# Changing a nanobody against a surface-adhesin protein E-like domain

The target was a surface-adhesin protein E-like domain-containing protein from an Actinomycetota bacterium. Its site comprised strands rich in aromatic and aliphatic side chains, neighbouring loops and a short stretch of helix.

Target sequence: MVLLLLLVSMNVLAELNKAFESADGFAEWSSVFESVDGNETIYVDFKSIRKIGNNKVELWYLLDFKKTQQSVNYSYLSSVMHDEFDCDKKIIHMLNLSFYSANMRSGEVVWSNSNIKEKPQSIMVGTSTETVFKLACGKK

Starting nanobody (VHH): EVQLVESGGGLVQAGESLRLSCAASGSLSNVITMGWYRQPPGKQREGVAAIILGENIVYAESVKGRFAISKANAKNTVYLQMNSLRPEDTAVYYCKVLLIGASYWGQGTQVTVSS

Numbering runs sequentially along each chain, without an antibody scheme, and all changes were in the nanobody. Every structure and effect on binding came from a prediction model's assessment of the interface, not from measurement.

## L53F and Y59I

In CDR2, L53 lay against target L97 and I116, while Y59 grazed target V72 and N73. The design was a poorer predicted binder. F53 kept I116 but exchanged L97 for M94 and E118, and I59 stayed peripheral. The ring may have fitted less well, although either change could have been responsible.

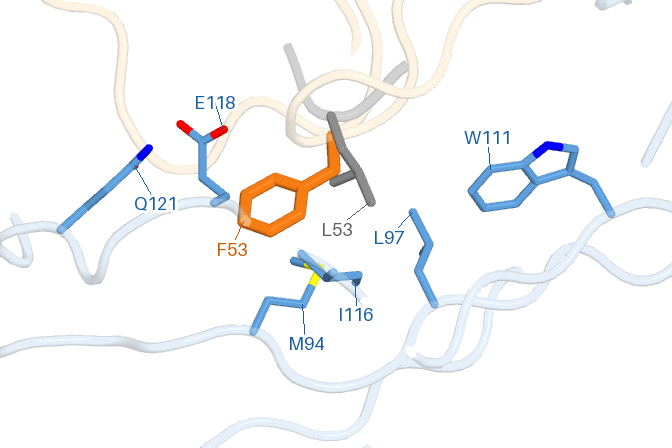
L53F near target M94, L97, I116 and E118, with the old side chain gray, the new one orange and target residues blue. These views use one predicted model apiece and draw its polar contacts as dashes; only those that persist from model to model count as bonds in the text.

## I52V and K96T

I52 in CDR2 rested on target W111, and K96 in CDR3 hydrogen-bonded to target Q69. Shortening both was strongly disfavored by the calculation. No reliable complex emerged, so lost packing and lost reach toward Q69 were only possible explanations.

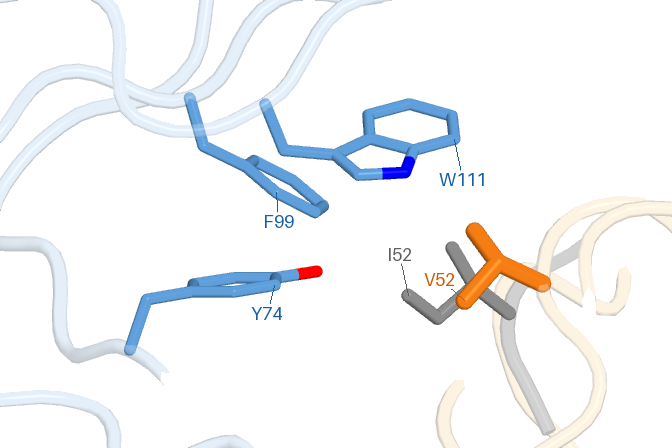
I52V beside target Y74, F99 and W111.

## N30R and G101W

N30 in CDR1 touched and hydrogen-bonded to target T129, while the backbone of G101 in CDR3 bonded to target E40. The design was predicted to bind far worse. The model could not place it with confidence; either bulky replacement might have crowded the interface.

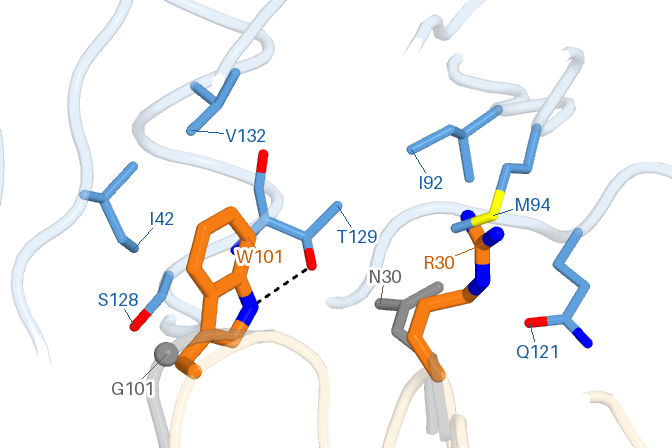
G101W and N30R among target I42, I92, M94 and T129.

## E55W and G101L

E55 in CDR2 met target K117 and hydrogen-bonded to its backbone, and G101 again held target E40. This was a much poorer predicted binder, with no dependable binding geometry. Two such results suggested little room at position 101, though neither isolated it.

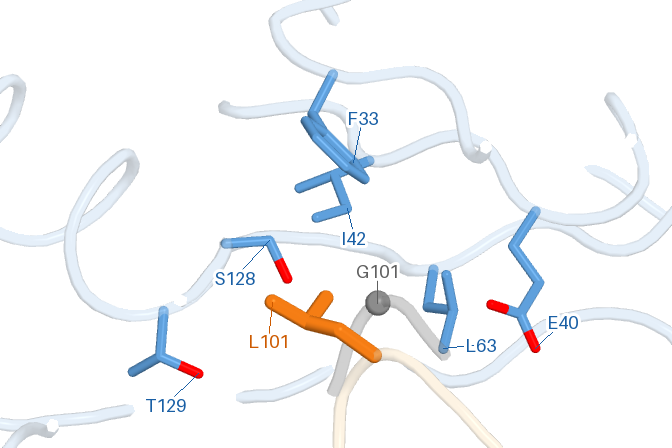
G101L near target F33, E40, I42 and L63.

## N30G and I100P

N30 bonded to target T129, while I100 in CDR3 contacted target Y61 and M81 and made a backbone hydrogen bond to S128. The calculation heavily disfavored the pair and left the arrangement uncertain. Glycine removed the bonding side chain and proline constrained the backbone, either plausibly costly.

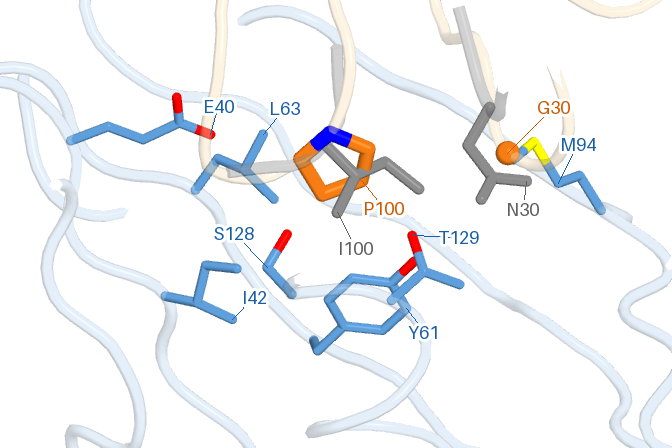
I100P and N30G near target Y61, M94, S128 and T129.

## T33Y and I100V

T33 in CDR1 only brushed target F99, whereas I100 engaged target Y61, M81 and S128. The design was predicted to bind better and became the parent sequence. V100 preserved those contacts, and Y33 lightly met target Q70, S71 and V72. Nanobody N30 gained target M94, and I32 gained M81 and L97, so CDR1 may have settled closer.

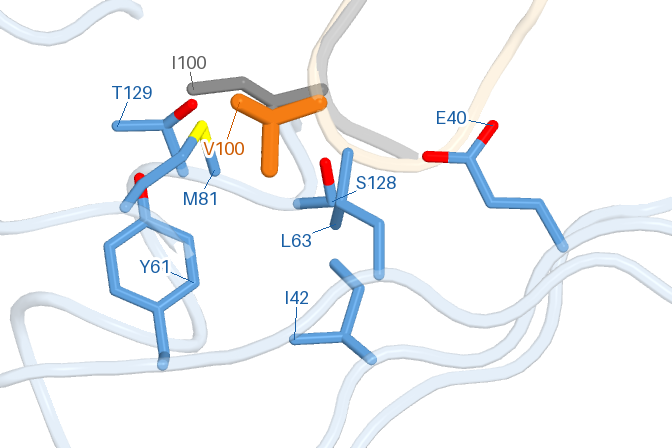
I100V among target Y61, L63, M81 and S128.

## N56I and A102G

N56 in CDR2 leaned on target W111, and the backbone of A102 in CDR3 bonded to target E40. The design was predicted to bind much worse, and no trustworthy complex was obtained. Glycine might have loosened CDR3, but its effect could not be separated from the isoleucine's.

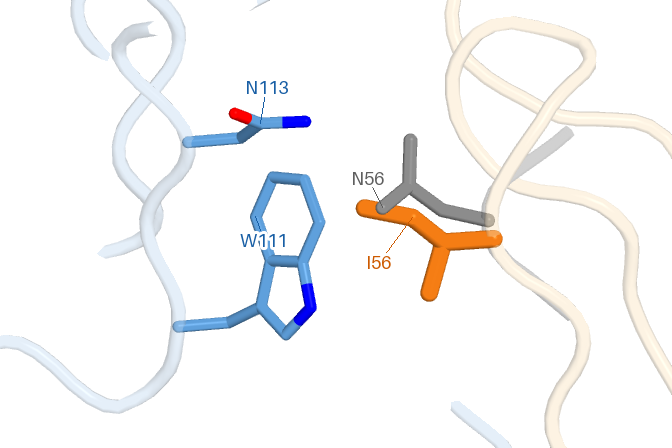
N56I beside target W111 and N113.

## S29D and V58E

S29 in CDR1 touched target M124, and V58 in CDR2 touched target V72. The calculation favored this design, and both changes were carried forward. D29 stayed against M124, while E58 kept V72, reached Y74 and hydrogen-bonded to Y74 and W111. Glutamate seemed suited to these aromatics' polar groups, though nanobody N30 also gained bonds to target Q121, S122 and M124.

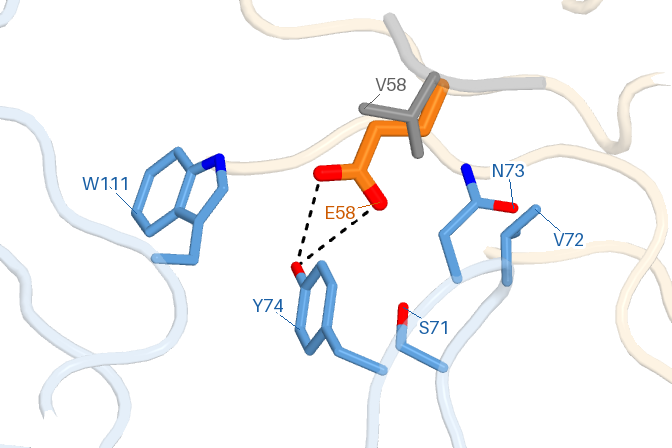
V58E near target V72, Y74 and W111.

## N56I alone

In the new parent sequence, N56 contacted target W111 and hydrogen-bonded to N113. Isoleucine alone made a poorer predicted binder. It touched both residues but could not form that bond, and nanobody E55 lost its bond to the target K117 backbone. The amide probably helped position CDR2.

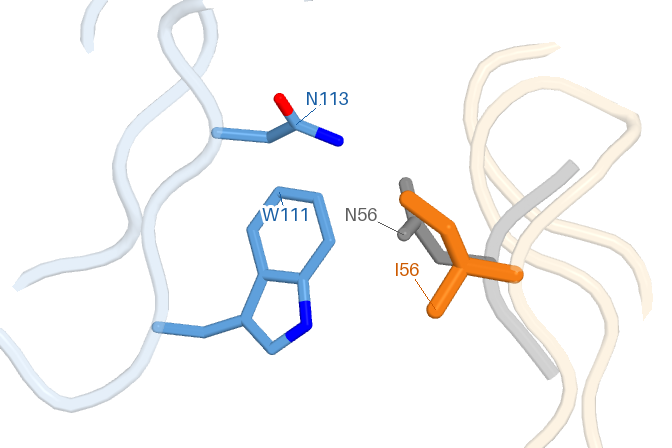
N56I with target W111 and N113.

## I32T and S103T

I32 in CDR1 nestled against target L97 and F99, while S103 in CDR3 bonded to target E40 through backbone and side chain. The pair was disfavored by the calculation. T103 retained the bonding, but T32 only skimmed target M94 and L97, making lost hydrophobic packing the likelier cause.

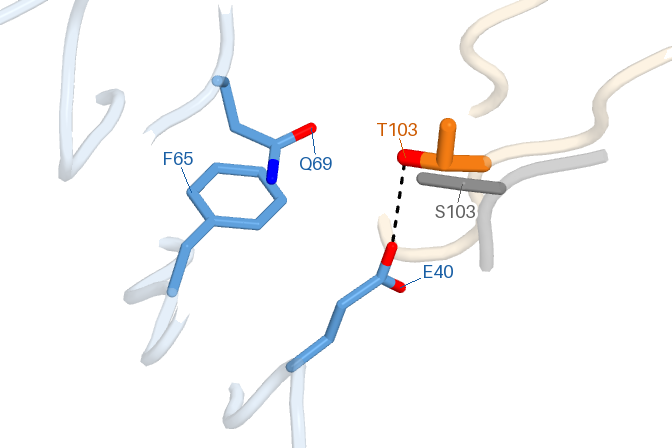
S103T near target E40, F65 and Q69.

## N30I

N30 now hydrogen-bonded to target Q121 and the backbones of S122 and M124. Isoleucine gave a better predicted binder and entered the parent sequence. I30 traded those bonds for packing against target I92, Q121 and T129, while neighbouring D29 gained contact with target T127 and bonds to S128. Nonpolar packing and a reseated CDR1 apparently outweighed the loss.

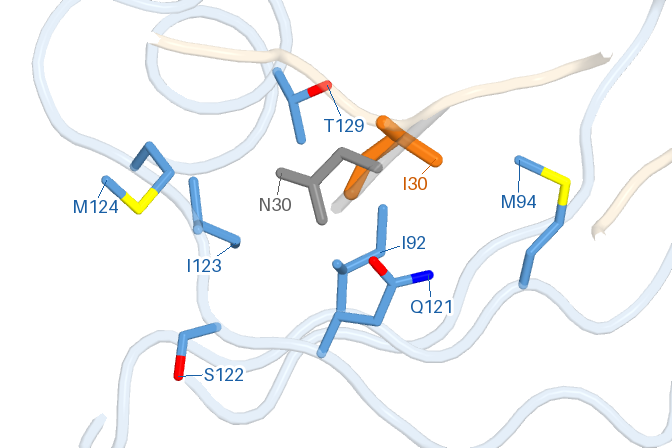
N30I among target I92, Q121, M124 and T129.

## I30V

I30 sat against target I92, Q121 and T129. Valine was predicted to bind about equally well and was not kept. It retained I92 and T129, suggesting that the Q121 contact was dispensable.

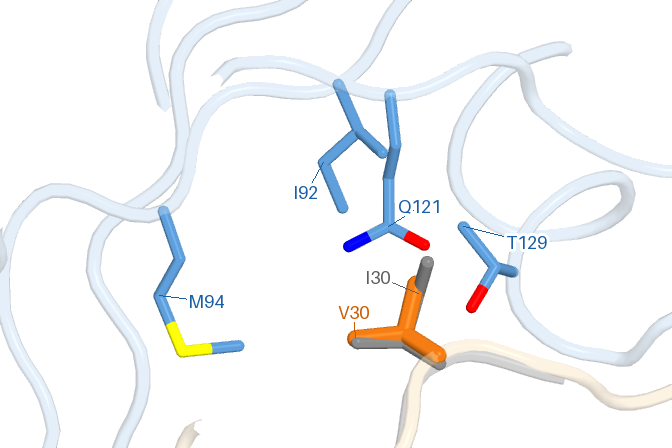
I30V near target I92, Q121 and T129.

## I30M and A50V

I30 occupied the same patch, while A50 in CDR2 scarcely reached target V72. Predicted binding was essentially unchanged, and the parent sequence stayed. M30 contacted target I92 and M94, V50 closed on V72, and nanobody Y33 gained target Y76 and F99. These additions may merely have offset the lost Q121 and T129 contacts.

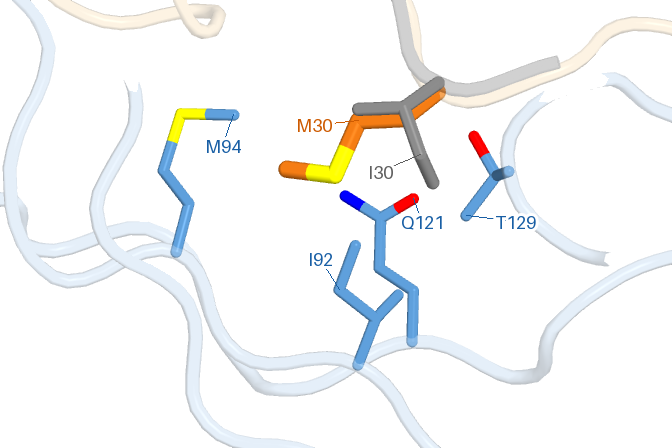
I30M near target I92, M94 and T129.

## D29S and E58L

D29 lay against target T127 and T129, hydrogen-bonding to the backbones and side chains of S128 and T129. E58 contacted target V72 and bonded to Y74. The design was predicted to bind worse. S29 touched T129 but bonded to the M124 backbone instead, and L58 kept its packing without the Y74 bond. Losing either carboxylate could have explained the decline.

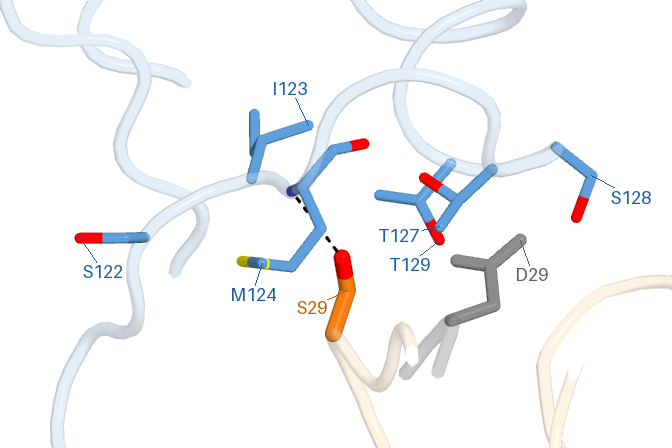
D29S near target M124, T127, S128 and T129.

## L53G

L53 covered target M94, L97 and I116. The calculation was roughly indifferent to its removal, and leucine was retained. G53 made only glancing contacts, and nanobody E55 lost its bonds to the target backbone. Gains in CDR1, including I32 against target L97, may have compensated.

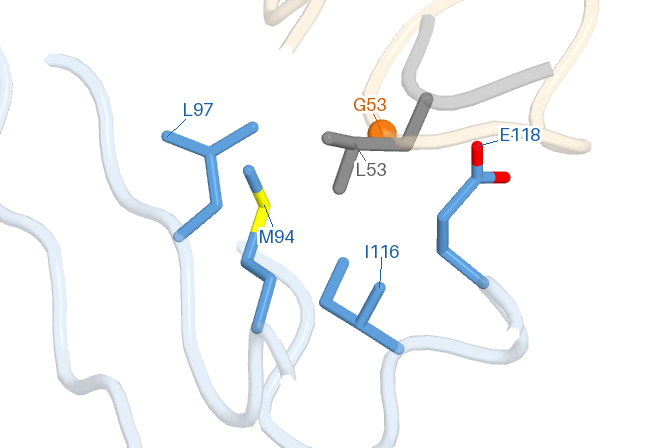
L53G near target M94, L97, I116 and E118.

## I30L and I32R

I30 contacted target I92, Q121 and T129, and I32 rested on target F99. This was a poorer predicted binder. L30 exchanged T129 for M94, while R32 left F99, bonded to target Y61 and formed a salt bridge with D83. Burying a charge beside target M81, M94 and L97 may have cost more than it returned; nanobody G101 also lost its bond to target E40.

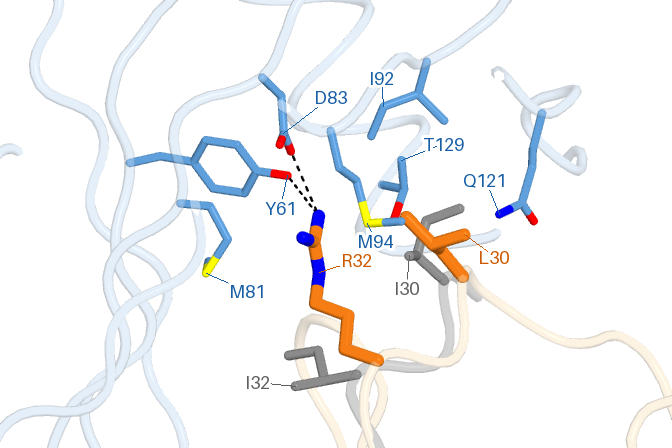
I32R and I30L among target Y61, M81, D83, I92 and M94.

## The final design

The best design carried S29D, N30I, T33Y, V58E and I100V. It was a far better predicted binder than the start, with a confidently modelled interface.

Final sequence: EVQLVESGGGLVQAGESLRLSCAASGSLDIVIYMGWYRQPPGKQREGVAAIILGENIEYAESVKGRFAISKANAKNTVYLQMNSLRPEDTAVYYCKVLLVGASYWGQGTQVTVSS

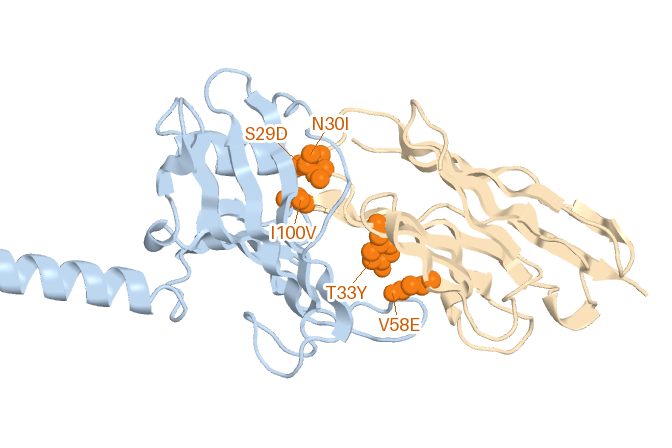
The final complex, with the target pale blue, the nanobody pale orange and side chains differing from the start as orange spheres.

## What this target wanted

In CDR1, the predictions favored aspartate at 29 bonding to target S128 and T129, a nonpolar residue at 30 against target I92, and isoleucine at 32 on target F99. Isoleucine and valine served equally at 30. In CDR2, they favored isoleucine at 52 on target W111, asparagine at 56 bonding to target N113, and glutamate at 58 bonding to target Y74. Leucine at 53 was dispensable despite its contacts.

In CDR3, nanobody K96 held target Q69, L98 met target F65, and the backbone from 100 to 103 bonded to target S128 and E40. The predictions argued against isoleucine at 56 and, less certainly, polar or charged residues at 32, shortening 52 and 96, proline at 100, bulk at 101 and glycine at 102. Only positions 30, 53 and 56 were changed singly, so the other preferences remained inferences.